The target is arf-GAP domain and FG repeat-containing protein 2-like, from Clupeocephala.

Target sequence, possibly a single domain: MSNRKHRDNQEICARKVRELAQTGVNKHCFECNQPGVTYIDITVGCFVCTSCSGMLRGLNPPHRVKSISMTTFSQQEVEFLQNHGNEVNDRSTSSLHK

Starting nanobody, numbered sequentially along the chain: QVQLQESGGGLVAAGGSLRLSCAASGNVLSVLVFGWYRQAPGKERELVASILGLDTIEYADSVKGRFTISRDNAKNTVYLAMASLKPEDTAVYYCAAGYLKRARTGWIRPEAEDYWGQGTQVTVSS

In silico complex, binder last:
């Protein structure tokens, strides 16, 4: 793949991630519910604020976090985020028998 | 809902290899954790291997270097490749799948799996 095609694919994925971050409940941090998400916990597929991203990196085992604006995302990562996000992960953590 | 069906178990000589398969159906795209567990007679069920999210993999210490968990998303199938099998690997092997469960202290970690297969027997003879 040429360097130009590679950059175009990265821009498409970055745009999709930014759009996902502004969709529905993703706009509020999964951990603290404050508005303004800036990071993704890519380990579990949720959107978080800067403060919570730091705490997630400190877990044992640590979670992987990626800046929405400052990192690149693969097509596989975009698809993962499309199938998860704050609504799906929130529903899953609140259901004891599902 | 998610349904899981294991296959690939059987009788194998020590030092041999098997590959277990777990076919998943239903609402599988939102599953966050896939895992293999095993239960030997008289013992508690134990985690063997798991995949969290895209590529966060864990193994029990007793199987590291011998077992490999993998996934084929096109087939919605999770595999456990078992090599250098020992008699102590003899057990019923279960496929499990689940969603994220938040710990009370605010830690996010995999928890008990929500869906289980019926199990497949692996017997390793000496």
């Amino acid at each position: 793949m040429s360097n130009r095609k590679h950059r175009d694919n990265q821009e498409i994925c970055a745009r999709k991630v930014r759009e996902l971050a502004q969709t529905g409940v993703n706009k509020h941090c999964f951990e603290c519910n404050q508005p303004g998400v800036t990071y993704i916990d890519i380990t579990v597929g949720c959107f978080v604020c800067t403060s919570c991203s730091g705490m997630l990196r400190g877990l044992n085992p640590p979670h992987r976090v990626k800046s929405i604006s400052m990192t690149t995302f693969s097509q596989q990562e975009v698809e993962f985020l499309q199938n998860h996000g704050n609504e799906v992960n929130d529903r899953s953590t609140s259901s004891l028998h599902k | 809902q998610v349904q899981l069906q294991e296959s690939g178990g059987g009788l194998v000589a020590a030092g041999g290899s098997l590959r277990l398969s777990c076919a998943a159906s239903g609402n599988v795209l939102s599953v966050l954790v896939f895992g293999w567990y095993r239960q030997a007679p008289g013992k508690e069920r134990e985690l063997v291997a798991s995949i969290l999210g895209l590529d966060t993999i864990e193994y029990a210490d007793s199987v590291k270097g011998r077992f490999t968990i993998s996934r084929d998303n096109a087939k919605n199938t999770v595999y456990l490749a078992m090599a250098s099998l020992k008699p102590e690997d003899t057990a019923v092997y279960y496929c499990a799948a689940g969603y994220l469960k938040r710990a009370r202290t605010g830690w996010i970690r995999p928890e008990a799996e929500d869906y289980w297969g019926q199990g497949t027997q692996v017997t390793v003879s000496s």

None of these binders has been made or assayed, so all structures and binding effects are computed predictions.

## Step 1: Position 30

With leucine in place of the binder's Ser30, in CDR1, predicted affinity falls sharply. Ser30 hydrogen-bonds to the backbone of target Asn83 and, through its own backbone, to target His84. Leucine has no polar side-chain group, which may matter here, but the mutant cannot be placed reliably. The starting design remains the template, the best design so far and the one the next step mutates.

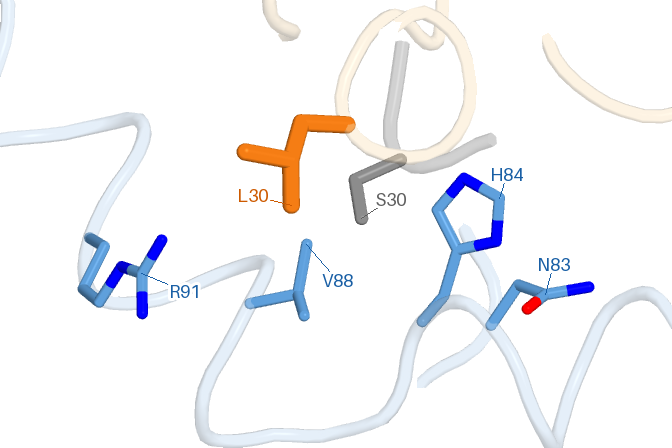
Leucine in place of Ser30 near target Asn83 and His84, with the old side chain gray, the new one orange and target residues blue. Only one of the repeated predictions is pictured each time, with dashes for its possible hydrogen bonds; the text goes by what most predictions agree on, which may be fewer bonds.

## Step 2: Positions 52, 55 and 100

The binder takes threonine in place of Leu52, alanine in place of Asp55 and serine in place of Leu100. Predicted affinity falls steeply. In the template, Leu52 (CDR2) rests against target Thr43, Leu100 (CDR3) meets target Val44, and Asp55 forms a salt bridge with target Arg64. The mutations remove hydrophobic surface and a charge together, and no dependable binding arrangement emerges.

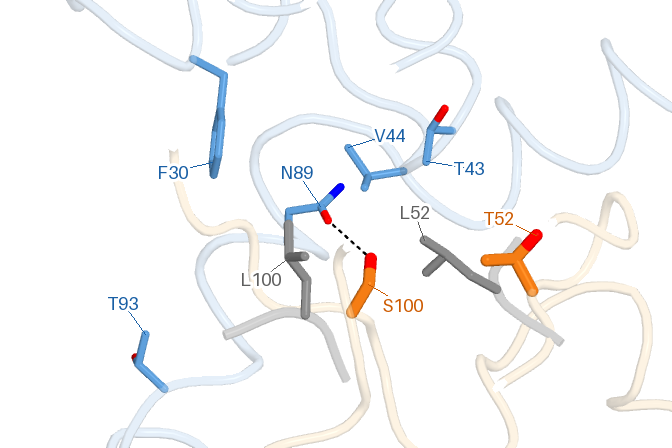
Serine in place of Leu100 and threonine in place of Leu52, near target Phe30, Thr43 and Val44.

## Step 3: Positions 52, 100 and 115

Threonine in place of Leu52, valine in place of Leu100 and lysine in place of Tyr115 bring a large fall in predicted affinity. Binder Tyr115 has no lasting target contact, while the leucines beside target Thr43 and Val44 become shorter, β-branched residues. Lost reach is a possible cause, though the mutant's placement is uncertain.

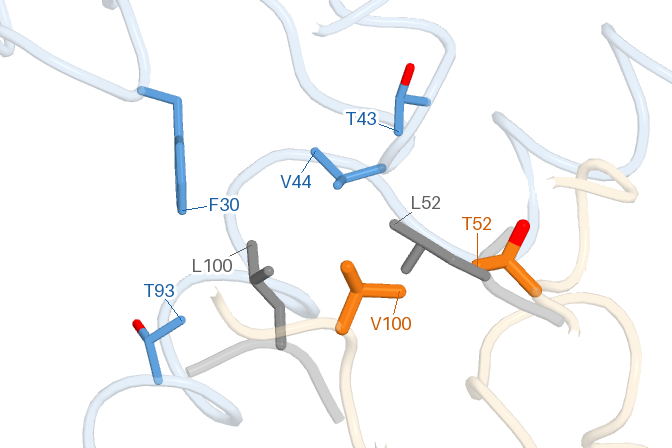
Valine in place of Leu100 and threonine in place of Leu52, overlaid on the earlier pose near target Thr43 and Val44.

## Step 4: Positions 29, 54 and 99

Predicted affinity falls a long way with isoleucine in place of Leu29, methionine in place of Leu54 and phenylalanine in place of Tyr99. The original residues touch target Asn83, the target helix carrying Gln76, Glu77 and Phe80, and target Ser92, respectively. Each swap is conservative, yet together they leave no trustworthy model of the complex, and none can be singled out.

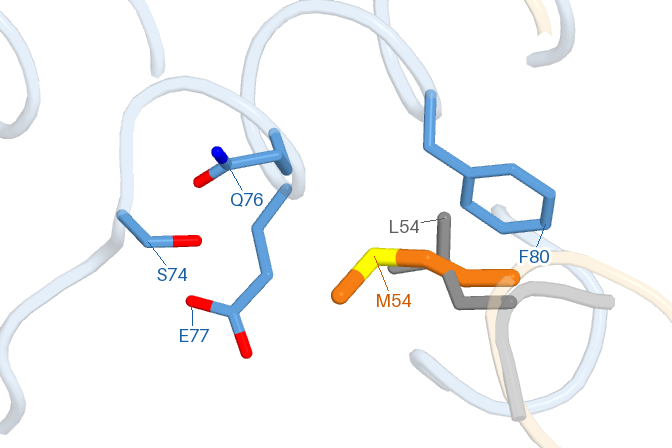
Methionine in place of Leu54 beside target Gln76, Glu77 and Phe80.

## Step 5: Position 52

Arginine in place of Leu52 makes predicted affinity fall heavily. The leucine lies against target Thr43, whereas the mutant finds no convincing position. A long, charged side chain probably suits this spot poorly, since burying a charge without a partner is costly.

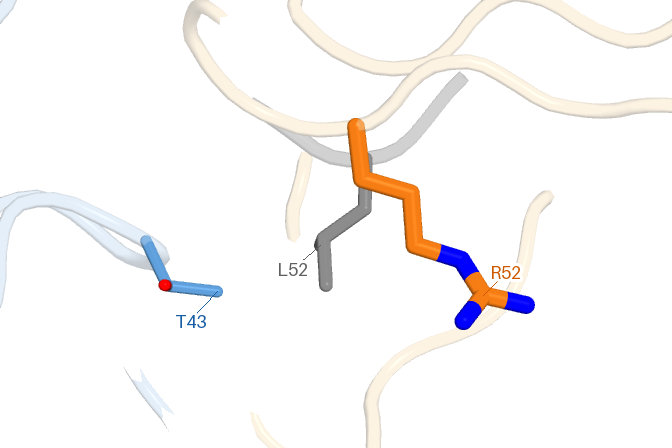
Arginine in place of Leu52 beside target Thr43.

## Step 6: Positions 30 and 52

With lysine in place of Ser30 and isoleucine in place of Leu52, predicted affinity rises. Lys30 lies along target Asn83, and the backbone hydrogen bond to target His84 now comes from binder Leu29. Ile52 only grazes target Thr43 and Val44. Lysine's long chain may supply packing while its tip stays polar, but the two mutations are not separated. Both enter the template.

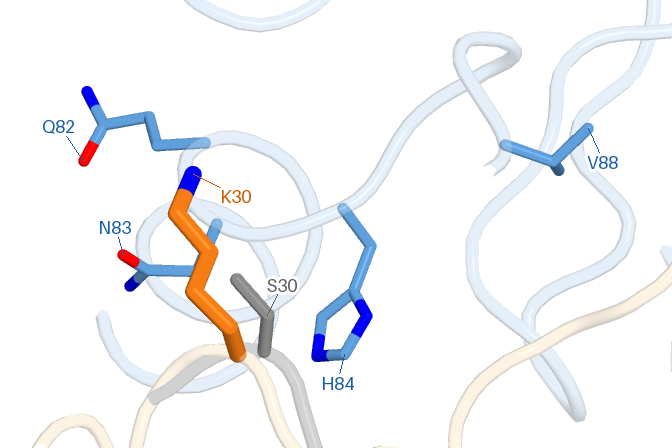
Lysine in place of Ser30 near target Asn83 and His84.

## Step 7: Position 31

Aspartate in place of Val31, in CDR1, causes a large fall in predicted affinity. Val31 merely brushes target His84, and the mutant cannot be positioned with confidence. So light a contact does not explain the loss; perhaps the charge disturbs the loop or is poorly hydrated in the complex.

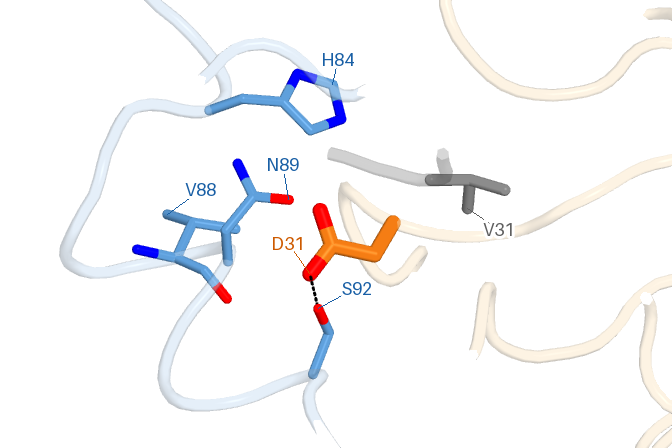
Aspartate in place of Val31 near target His84, Val88 and Asn89.

## Step 8: Positions 29 and 32

Next come glutamine in place of Leu29 and arginine in place of Leu32, and predicted affinity falls severely. Leu29 reaches target His84 through its backbone, while Leu32 nestles against target Val44, Phe80 and His84. Arginine in that largely hydrophobic patch is the likelier problem, although it is not tried alone and the mutant's pose is unresolved.

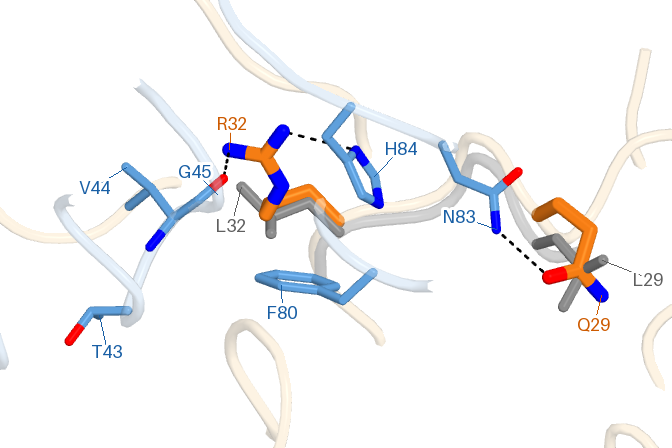
Arginine in place of Leu32 and glutamine in place of Leu29, near target Val44, Phe80 and His84.

## Step 9: Positions 29, 99 and 100

The mutations are alanine in place of Leu29, leucine in place of Tyr99 and glycine in place of Leu100. Predicted affinity rises. Leu29's hydrogen bond to target His84 and Leu100's packing against target Phe30 and Val44 disappear, and Tyr99's faint contact with target Asn89 goes too. The new residues touch the target only lightly.

The binder shifts, however, and its Lys101 now lies against target Phe30 and Val44 and hydrogen-bonds to the Val44 backbone. Smaller neighbors and a flexible glycine may let the lysine settle there. All three mutations join the template.

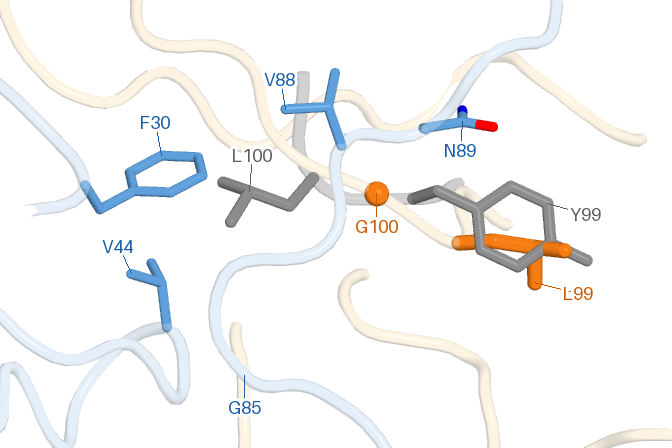
Glycine in place of Leu100 and leucine in place of Tyr99, near target Phe30, Val44 and Asn89.

## Step 10: Positions 52 and 101

Serine in place of Ile52 and arginine in place of Lys101 send predicted affinity falling sharply. In the template, Lys101 contacts target Phe30, Val44 and Cys46 and bonds to the backbones of target Val44 and Gly85. Neither new residue holds a steady contact, and the shifted binder loses the salt bridge from its Asp55 to target Arg64. Arginine keeps the charge, but its broad tip may not fit; serine may also contribute.

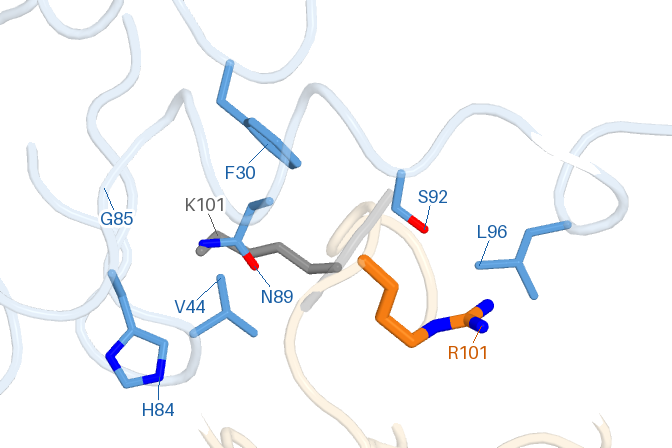
Arginine in place of Lys101 near target Phe30, Val44 and Gly85.

## Step 11: Positions 30 and 114

Predicted affinity falls greatly with threonine in place of Lys30 and glutamate in place of Asp114. Thr30 contacts target His84 and Val88 but gives up lysine's packing and hydrogen bond at target Asn83. Glu114 loses aspartate's light touch on target Arg91. The pose also moves, parting binder Leu32 from target His84 and binder Lys101 from target Phe30, so the cost may be spread across the interface.

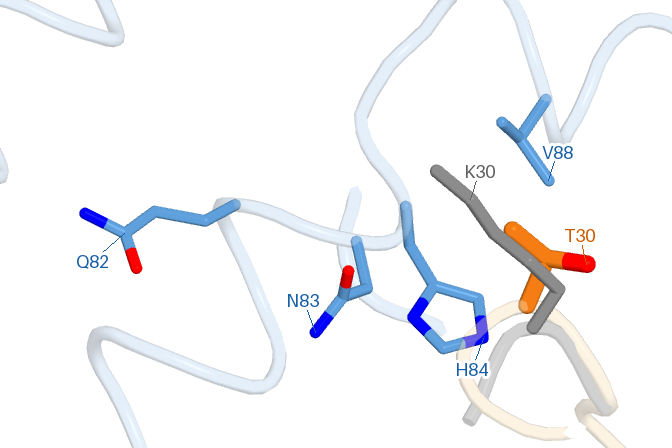
Threonine in place of Lys30 near target Asn83, His84 and Val88.

## Step 12: Position 53

For valine in place of Gly53, in CDR2, the fall in predicted affinity is large. Glycine just skims target Thr43 and Phe80, and valine presses against Phe80. But the binder moves, separating its Leu32 from target His84 and breaking the bond from its Lys101 to target Val44. There seems to be little room for a side chain.

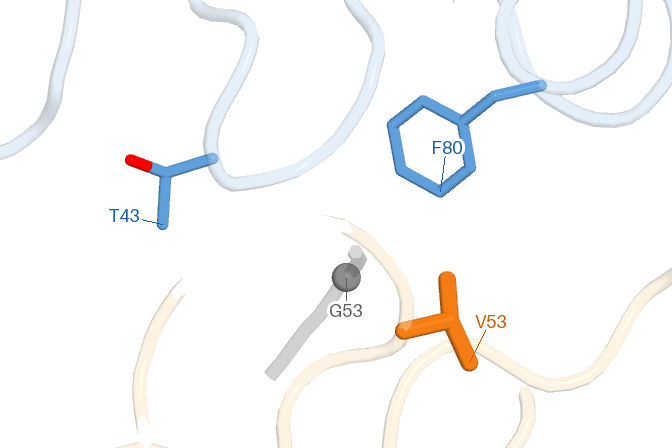
Valine in place of Gly53 beside target Thr43 and Phe80.

## Step 13: Position 53

With serine in place of Gly53, predicted affinity falls far. Serine touches target Thr43 and hydrogen-bonds to the backbone of target Ile42, while binder Thr56 loses contact with Thr43. These contacts do not account for the result. Taken with valine, it suggests that the loop needs glycine's small size or backbone freedom.

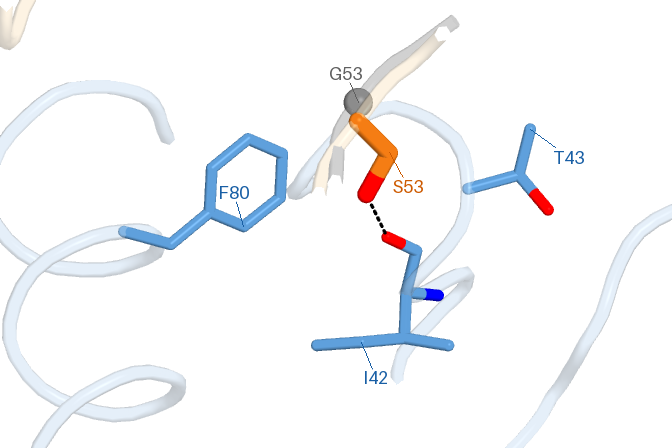
Serine in place of Gly53 beside target Ile42, Thr43 and Phe80.

## Step 14: Positions 55, 101 and 107

The binder receives glutamine in place of Asp55, methionine in place of Lys101 and tyrosine in place of Trp107. Predicted affinity falls. The salt bridge to target Arg64 fades to a light touch. In the shifted pose, Met101, which lacks lysine's hydrogen-bonding tip, meets target Leu96 instead of the site around target Val44. Tyr107 keeps none of tryptophan's contacts with target Glu31, Met55 and Leu59. Any of these losses could contribute.

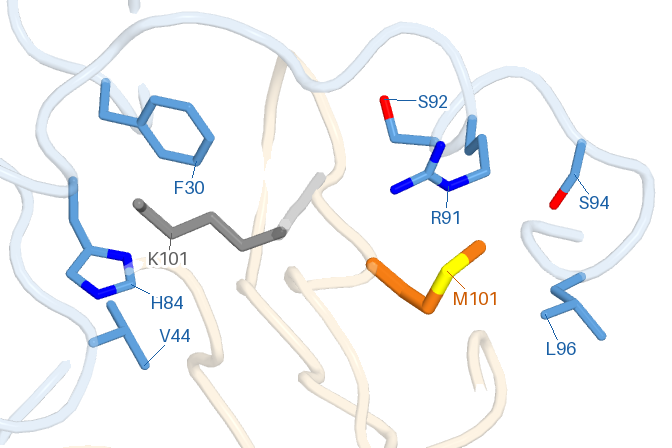
Methionine in place of Lys101 near target Phe30, Val44 and Leu96.

## Step 15: Positions 29, 30 and 108

Leucine in place of Ala29, serine in place of Lys30 and proline in place of Ile108 give a fall in predicted affinity. The restored Leu29 engages target Asn83 and His84, but Ser30 hardly reaches them. Pro108 meets target Val44, whereas isoleucine contacts target Phe30 and Leu56. As the pose shifts, binder Lys101 loses target Phe30 and its bond to Val44, which may outweigh the gains.

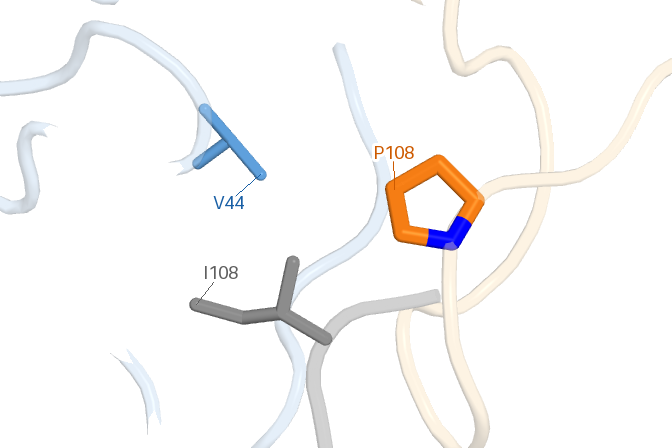
Proline in place of Ile108 beside target Val44, with the old binder overlaid on the new pose.

## Step 16: Position 52

Leucine in place of Ile52 makes predicted affinity rise. Where isoleucine only grazes target Thr43 and Val44, leucine sits firmly against both, probably because it branches farther from the backbone. Binder Ala29 gains a backbone hydrogen bond to target His84, while binder Thr56 and Pro110 lose contacts. This single mutation restores the starting residue and hints that lysine drove the gain in step 6. Leu52 joins the template.

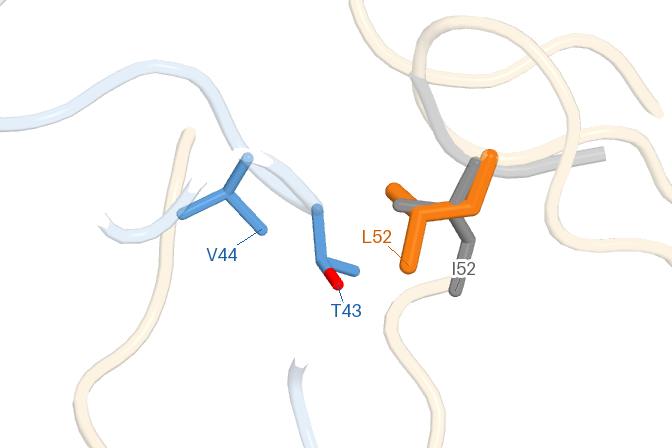
Leucine in place of Ile52 beside target Thr43 and Val44.

## Step 17: Positions 52, 55 and 113

With isoleucine in place of Leu52, leucine in place of Asp55 and serine in place of Glu113, predicted affinity falls steeply. The pose shifts, and Ile52 keeps only a faint contact with target Thr43. Position 55 touches target Arg64 lightly before and after, but loses its complementary charge. Ser113 lacks the bond that Glu113's backbone makes to target Arg91. Step 16 suggests that isoleucine explains part of the fall.

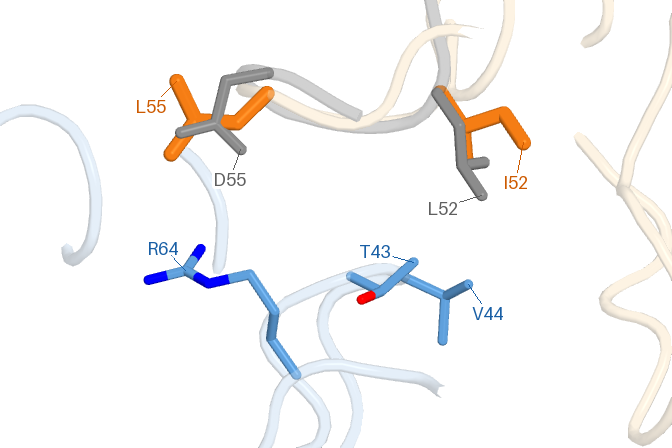
Isoleucine in place of Leu52 and leucine in place of Asp55, near target Thr43, Val44 and Arg64.

## What the predictions favor

The best design comes from step 16. It differs from the start by Ala29, Lys30, Leu99 and Gly100, its interface is modelled confidently, and its predicted affinity is far higher.

Final sequence: QVQLQESGGGLVAAGGSLRLSCAASGNVAKVLVFGWYRQAPGKERELVASILGLDTIEYADSVKGRFTISRDNAKNTVYLAMASLKPEDTAVYYCAAGLGKRARTGWIRPEAEDYWGQGTQVTVSS

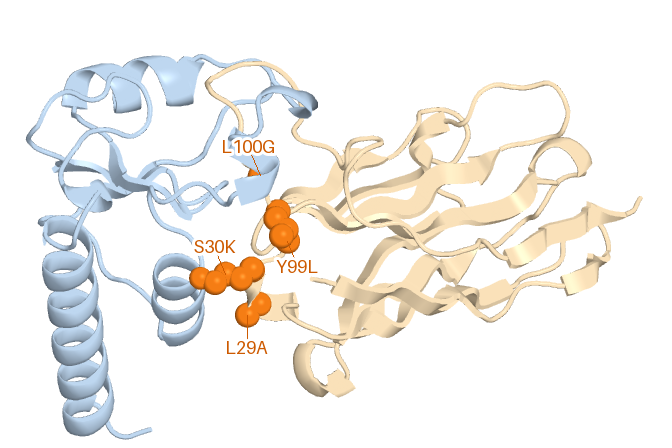
The final complex, with the target pale blue, the binder pale orange and side chains that differ from the start as orange spheres.

The predictions favor leucines at binder positions 32, 52 and 54, covering target Thr43, Val44 and the helix around Phe80. At binder position 101 they favor lysine, lying against target Phe30, Val44 and Cys46 and bonding to the backbone of target Gly85. Binder Lys30 offers similar packing and hydrogen bonding at target Asn83.

Around this core, the backbones of binder Ala29, Leu99 and Glu113 bond to target His84, Asn89 and Arg91, respectively. Binder Asp114 forms a salt bridge with that arginine, and binder Trp107 rests against target Pro61. Most of these preferences come from combined mutations and remain tentative.

Single mutations give the clearest guidance for the binder: keep Gly53, prefer leucine to isoleucine or arginine at 52, and avoid leucine at 30 and aspartate at 31. Be wary, too, of any added contact that pulls binder Leu32 or Lys101 out of place.